The target was an ANR family transcriptional regulator from the Pasteurellaceae, or possibly a single domain of that protein. Its site lay on a helical surface, where the nonpolar side chains of V41 and L44 were accompanied by Y19, H38, the acidic D37 and E40, and the basic R15 and K36.

Target sequence: MKPKPPNIKAVKFDRYKHYAEKAAEAERKGNYAEAKDHWEVAKLSAKTTANRDWAEQRAEFCKRMNKKPFRGK

Starting nanobody (VHH) sequence: QVQLVESGGGLVQAGGSLRLSCAASRRLSNSYLIAWFRQAPGKEREFVAKILWLADFPTYGDSVKGRFTISRDKGKNTVYLQMDSLKPEDTAVYYCAAGSMSTYSDKPEDYAYWGQGTQVTVSS

The predicted pose of the binder on its target:
């Protein structure tokens, strides 16, 4: 039975995944304001309770980090 | 402090179209939620549409769904409301408002910044 080629027309934009990945990237770079905003969009886009709660926790973490300059002068 | 200025209102016949613009006085933060509300004489403000400044994530009130389209152009620092298939009951003053995406609300009291409004009149 031959494997079917992927149907690129069926690939739908996954807003949660898109913004969660951008948020995680910004967070790794220490850009906590940017990360918080992207986590909030991910939270609003989440279709499962698990994803919503995760994005909310990350957004709150990034919000706290943005208020506390741990490497501050 | 952000200032919002609406434009594009006017008189149009039923079935016609109008495009409203909402220009912000400074670059909007990615944390903003931008919405359109409308108020007909003797009625409370009604939610029309909202969009996240960061993302093309529109939401519409039931009375306009399928007829109106909200969009934004970050380069022009502007939010738009394309109104198609207009009806006499769409007659109102249309307001642009800015609030926080953290609230993500359809309620006027959750929005901190408001424009002065633009009149839309749809004749039979």
């Amino acid at each position: 039975m031959k494997p079917k080629p992927p149907n690129i027309k069926a690939v739908k934009f996954d807003r949660y995944k898109h913004y969660a990945e951008k948020a995680a990237e910004a967070e790794r770079k220490g850009n906590y304001a940017e990360a918080k905003d992207h986590w909030e969009v991910a939270k609003l886009s989440a279709k499962t309770t698990a994803n919503r709660d995760w994005a909310e926790q990350r957004a709150e973490f990034c919000k706290r980090m943005n208020k506390k300059p741990f490497r501050g002068k | 402090q952000v200032q919002l200025v609406e434009s594009g209102g006017g008189l149009v016949q039923a079935g016609g179209s109008l495009r409203l613009s909402c220009a912000a006085s400074r670059r909007l933060s990615n944390s903003y939620l931008i919405a359109w509300f409308r108020q007909a004489p003797g009625k409370e403000r009604e939610f029309v549409a909202k969009i996240l400044w960061l993302a093309d994530f529109p939401t519409y009130g039931d009375s306009v769904k399928g007829r109106f389209t909200i969009s934004r152009d970050k380069g022009k620092n502007t939010v738009y409301l394309q109104m198609d298939s207009l009806k006499p009951e769409d007659t109102a003053v249309y307001y642009c408002a800015a609030g926080s995406m953290s609230t993500y609300s359809d309620k006027p009291e959750d929005y901190a910044y408001w424009g002065q409004g633009t009149q839309v009149t749809v004749s039979s």

Residues are numbered sequentially along each chain, without an antibody numbering scheme. All structures and effects described here were computed, and none was measured.

The starting binder approached the site mainly through two loops. From CDR2, its L52, L54, A55 and F57 together covered the target's R15, Y19, D37, H38, V41 and L44. From CDR3, its M101 and Y104 lay against the target's D37, E40, V41 and L44, and its S102 formed a hydrogen bond with E40. Each mutant was made from, and compared with, the best design so far.

The first mutant carried N30F in CDR1, where the binder's asparagine had only grazed the target's D37. After this substitution, the predicted affinity was much lower, and the binder could no longer be placed reliably on the target. A large nonpolar ring was probably a poor neighbor for a carboxylate, which prefers water or hydrogen-bond donors.

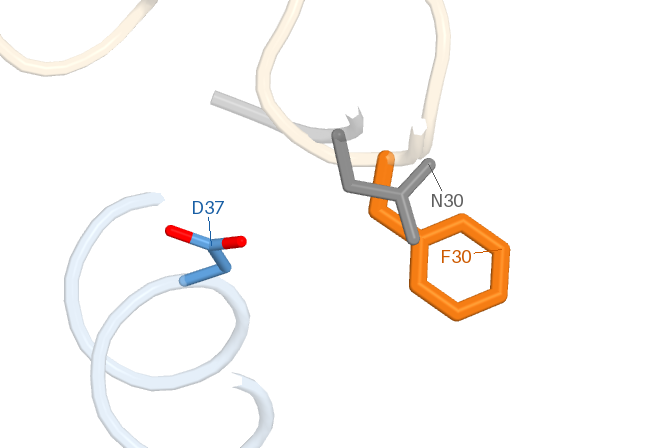
The N30F substitution beside target D37, with the old side chain in gray, the new one in orange and target residues in blue. Here and below, any dashes link polar atoms that lie close in one sampled model; the text goes by what most predictions agree on, which may be fewer bonds.

In CDR3, Y104T replaced a tyrosine that rested against the target's L44. The binder was predicted to show a large loss in affinity relative to the starting design. No dependable model of the complex emerged, but the short threonine plausibly lacked the reach and broad surface with which the ring had covered the leucine.

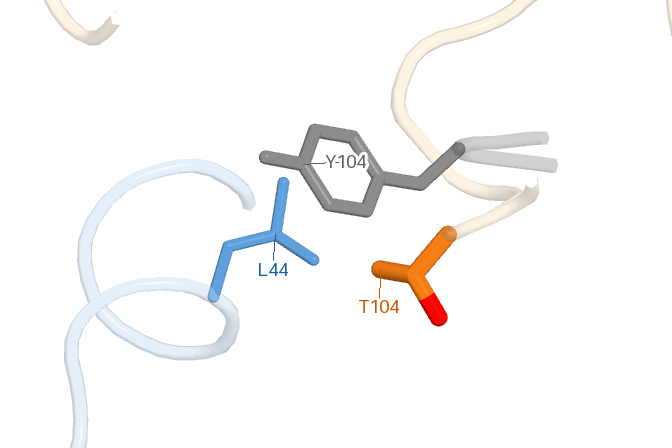
The Y104T substitution and target L44.

L54F altered a CDR2 leucine that touched three target residues, D37, H38 and V41. The change was predicted to hurt binding, and it left the binder's position uncertain. Since phenylalanine is also hydrophobic, the likely difficulty was shape: a wider, rigid ring may not have fitted where the branched leucine had.

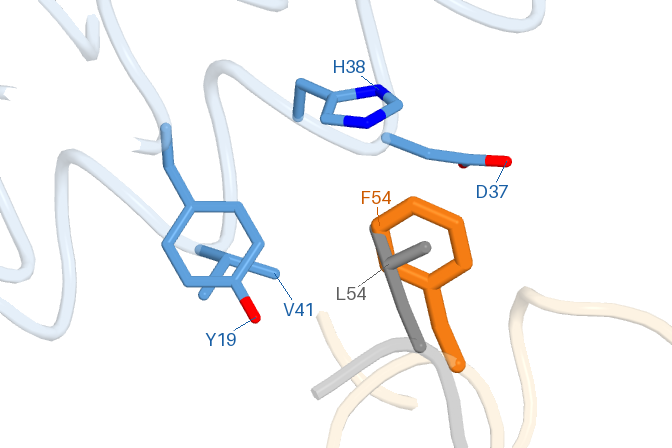
The L54F substitution among target Y19, D37, H38 and V41.

Y104I put an aliphatic side chain in place of the binder tyrosine next to target L44. The computed affinity fell steeply, and the docking arrangement was poorly defined. Together with the threonine result, this suggested that a compact, β-branched residue could not stand in for the tyrosine, even when wholly nonpolar.

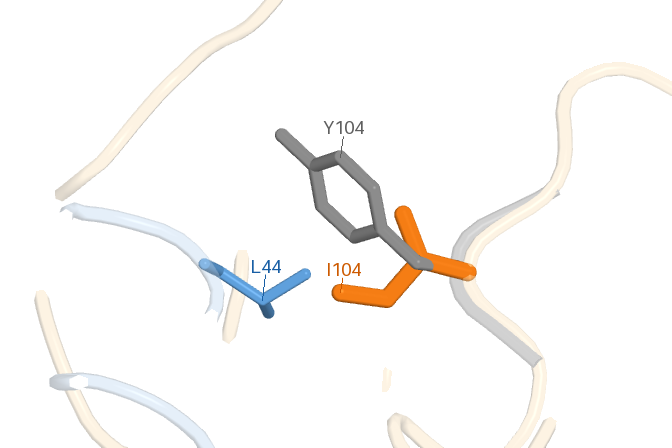
The Y104I substitution near target L44, with the mutant laid onto the earlier design's pose.

A55Q lengthened a CDR2 residue whose methyl group lay against the target's Y19. This mutant was expected to show a large loss in affinity, and it had no well-supported binding geometry. Alanine can sit very close to an aromatic ring, and there may have been no room for a longer, polar side chain.

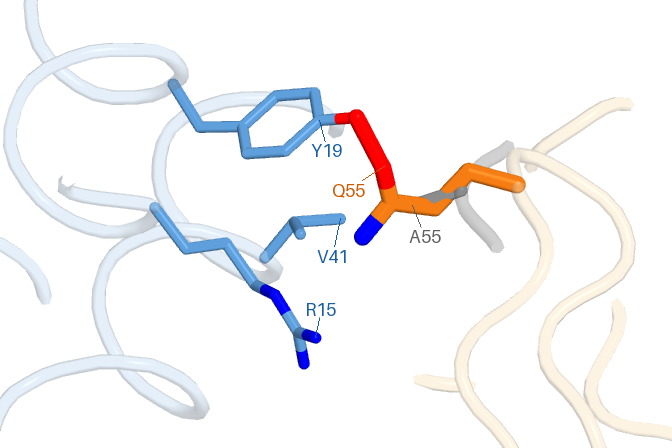
The A55Q substitution with target R15, Y19 and V41.

A55W exchanged the same alanine beside target Y19 for tryptophan. The substitution was predicted to hurt binding severely, again without a trustworthy placement. Aromatic rings can stack favorably, but only where space allows. The similar outcomes for two chemically different residues pointed to size as their shared problem.

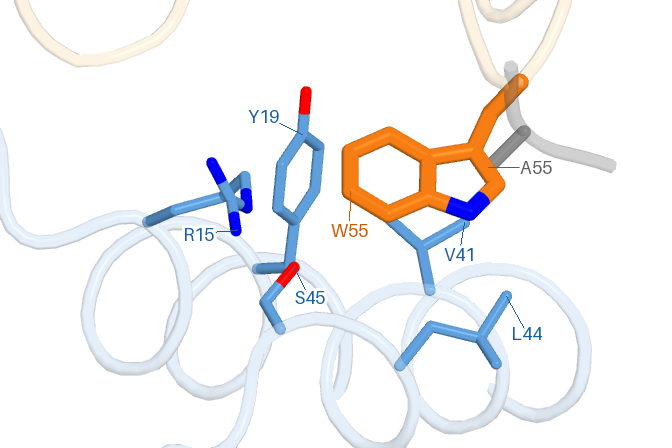
The A55W substitution with target R15, Y19, V41, L44 and S45.

S102N changed the CDR3 serine that was hydrogen-bonded to the target's E40. Afterward the modelled affinity was far lower, and the binder's orientation was unresolved. Asparagine can also donate a hydrogen bond, but its donor sits farther from the backbone, so it may not have matched the geometry of the serine hydroxyl.

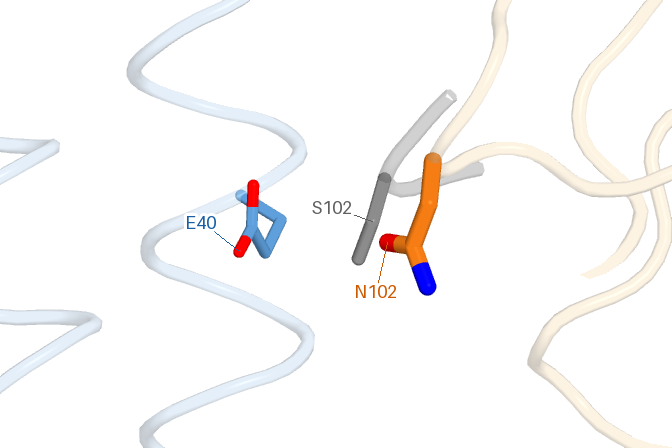
The S102N substitution and target E40.

F57M replaced the CDR2 phenylalanine that contacted the target's R15 and L44. The binder was predicted to gain affinity over the starting design, and this mutant became the best design so far. Methionine touched the same two residues, so the contacts alone did not explain the gain. Its flexible chain may have settled more comfortably against the leucine and the aliphatic stem of the arginine.

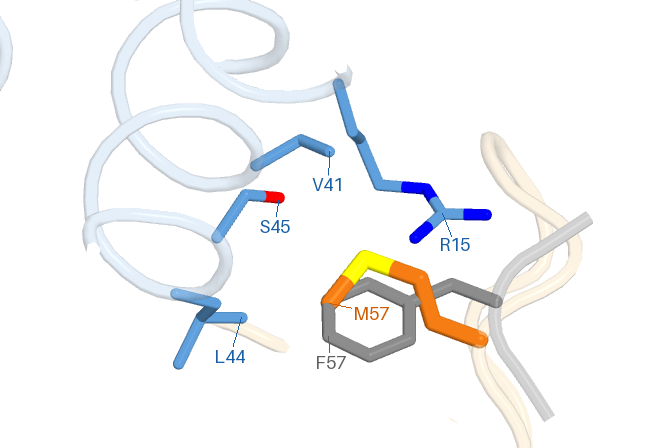
The F57M substitution with target R15, V41, L44 and S45.

With M57 retained, the next mutant combined L54K and Y104F, changing the binder leucine on target D37, H38 and V41 and the tyrosine on target L44. The pair was predicted to hurt binding greatly, and the complex could not be modelled with confidence. Lysine brought a charge near the nonpolar V41, while phenylalanine kept the ring but lacked the hydroxyl. Either could have been responsible.

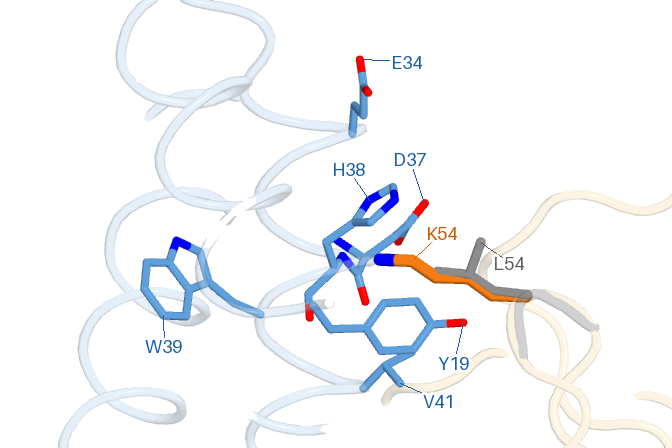
The L54K substitution near target Y19, D37, H38 and V41, with the mutant laid onto the earlier design's pose.

S102I and Y104I together replaced the binder's hydrogen-bond donor to target E40 and its ring against target L44. The predicted affinity was much lower than that of the best design so far, with no clear bound arrangement. Isoleucine has no side-chain donor to offer a glutamate. However, Y104I had already been costly alone, so the effect of S102I could not be separated.

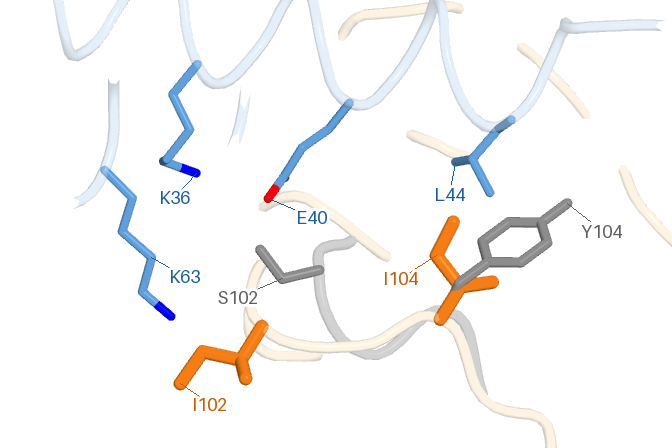
The S102I and Y104I substitutions near target K36, E40, L44 and K63, laid onto the earlier design's pose.

Another double mutant, L52I with L54S, changed both CDR2 leucines. The first had touched target V41 and L44, and the second D37, H38 and V41. The binder was expected to suffer a large loss in affinity, and its placement became unreliable. One substitution moved a branch point and the other removed nonpolar bulk, so the cover over V41 may have been disturbed from two sides.

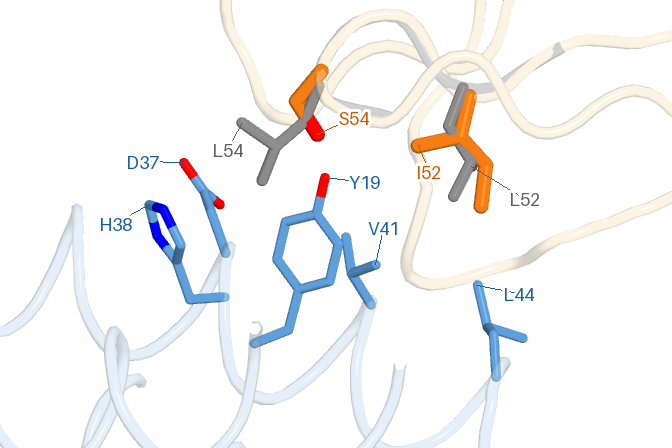
The L52I and L54S substitutions near target Y19, D37, H38, V41 and L44, laid onto the earlier design's pose.

L54S was then made alone, shortening the residue that met target D37, H38 and V41 while leaving binder L52 intact. It too was predicted to hurt binding severely and yielded no convincing complex. The serine could therefore account for the preceding loss, leaving the effect of L52I unknown. With both a smaller and a larger residue disfavored, position 54 appeared to need leucine's particular size and shape.

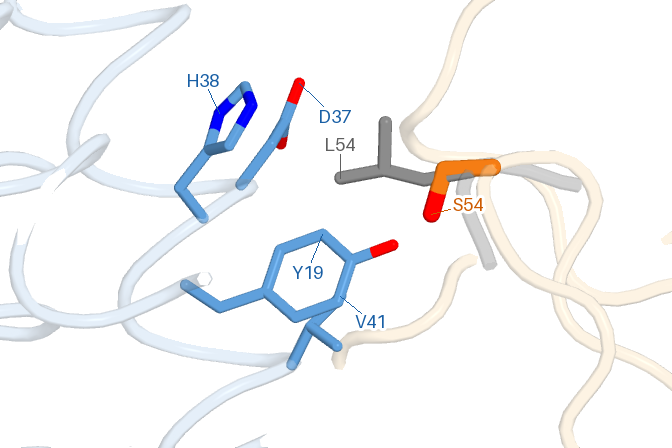
The L54S substitution near target Y19, D37, H38 and V41, laid onto the earlier design's pose.

D56A and M101I were introduced together. The CDR2 aspartate had brushed the target's R15, and the CDR3 methionine had lain across D37, E40 and V41. After these substitutions, the computed affinity was lower. A56 made no persistent contact, I101 kept E40 and V41 but not D37, and the binder's L52 lost its contact with V41. Poorer packing and the removal of a negative charge near R15 were both plausible causes.

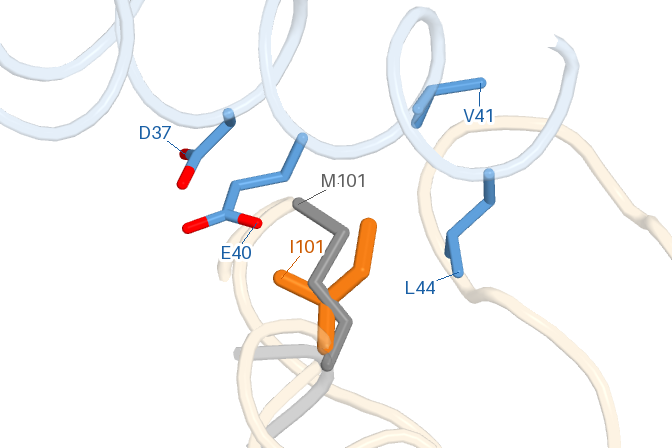
The M101I substitution with target D37, E40, V41 and L44.

A55G removed the binder methyl group that rested on target Y19. The mutant was predicted to show a gain in affinity and became the best design so far, now carrying G55 and M57. The Y19 contact gave way to a hydrogen bond between the glycine backbone and the target's R15. Glycine's small size and conformational freedom probably let the loop approach the arginine, consistent with the losses for glutamine and tryptophan.

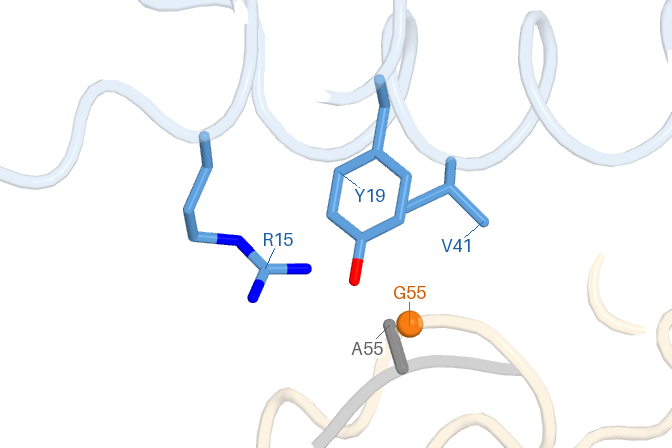
The A55G substitution with target R15, Y19 and V41.

In this design the binder's N30 sat against target D37, and N30K replaced it with lysine. The change was predicted to hurt binding greatly. The lysine made only glancing contact with the target's E34 and D37, and the binder shifted on the site. Opposite charges thus did not guarantee a useful pairing. Like phenylalanine, lysine may have been too large for a place that suited a short amide.

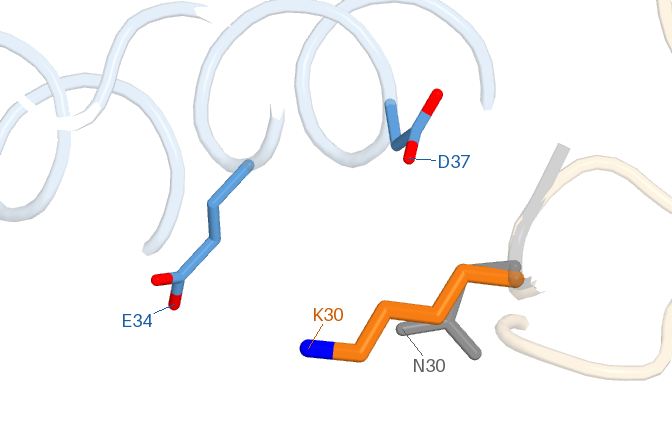
The N30K substitution with target E34 and D37.

S31N changed the neighboring CDR1 serine, which lightly touched the target's K36 and D37. The predicted affinity dropped sharply. N31 retained only a faint contact with D37, and the binder's N30 no longer rested against that residue. The larger side chain may have displaced the loop, costing its neighbor a contact.

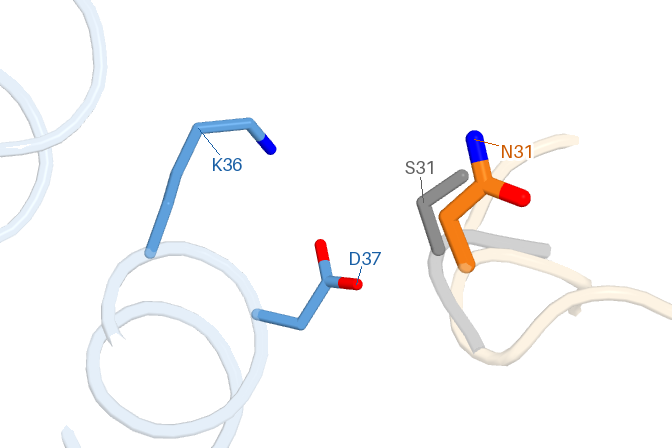
The S31N substitution with target K36 and D37.

S102N was next paired with Y104K, replacing the binder serine bonded to target E40 and the tyrosine covering target L44. The binder was expected to show a large loss relative to the best design so far, and its binding geometry was indeterminate. A charged lysine seemed an unlikely partner for leucine, but S102N had been damaging by itself, so the lysine's share was unknown.

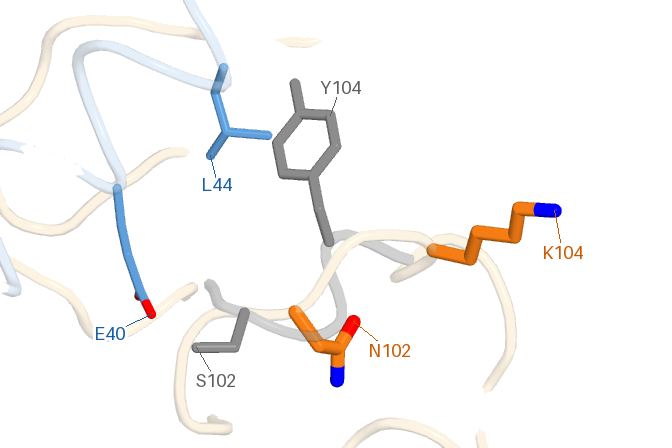
The S102N and Y104K substitutions near target E40 and L44, laid onto the earlier design's pose.

M101Q and A112K both altered CDR3, where the methionine contacted target D37, E40 and V41 and the alanine had no lasting contact with the target. The combination was predicted to help binding, and both substitutions were kept. Q101 lay against E40 and formed hydrogen bonds with it and with the backbone of D37. Its predecessor's V41 contact was gone, as was the bond from binder S102 to E40, and K112 remained out of steady contact. An amide of roughly methionine's length plausibly suited this acidic patch, although neither substitution was examined alone.

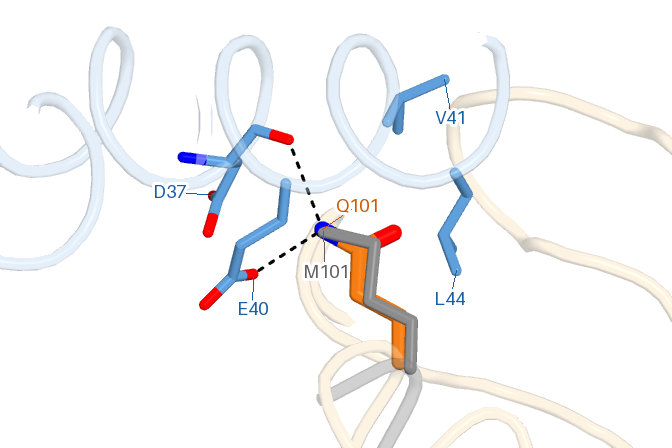
The M101Q substitution with target D37, E40, V41 and L44.

This mutant was the best design overall, carrying A55G, F57M, M101Q and A112K. Its interface was modelled with confidence, and its predicted binding was far better than that of the starting nanobody.

Final sequence: QVQLVESGGGLVQAGGSLRLSCAASRRLSNSYLIAWFRQAPGKEREFVAKILWLGDMPTYGDSVKGRFTISRDKGKNTVYLQMDSLKPEDTAVYYCAAGSQSTYSDKPEDYKYWGQGTQVTVSS

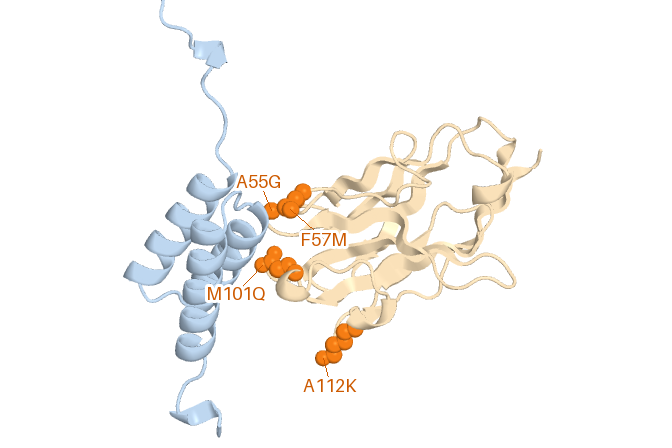
The whole final complex, with the target in pale blue, the binder in pale orange and the side chains that differ from the start as orange spheres.

Taken together, the predictions favored a closely fitted nonpolar cover over the target's V41 and L44, bordered by hydrogen bonds. The cover came from binder leucines at 52 and 54, a flexible methionine at 57 and tyrosine at 104, although position 52 was never varied alone. At the border, glycine at 55 offered its backbone to target R15, and a short asparagine at 30 rested against target D37. Glutamine at 101, favored in company with K112, supplied hydrogen bonds to target E40 and the D37 backbone.

The predictions argued against bulky residues at binder positions 30 and 55, a ring or a small polar residue at 54, and β-branched replacements for Y104. They also favored keeping the serines at 31 and 102, where even the modest step to asparagine was costly. On this surface, matching charge or hydrophobicity appeared insufficient unless the side chain also had the length and shape to fit.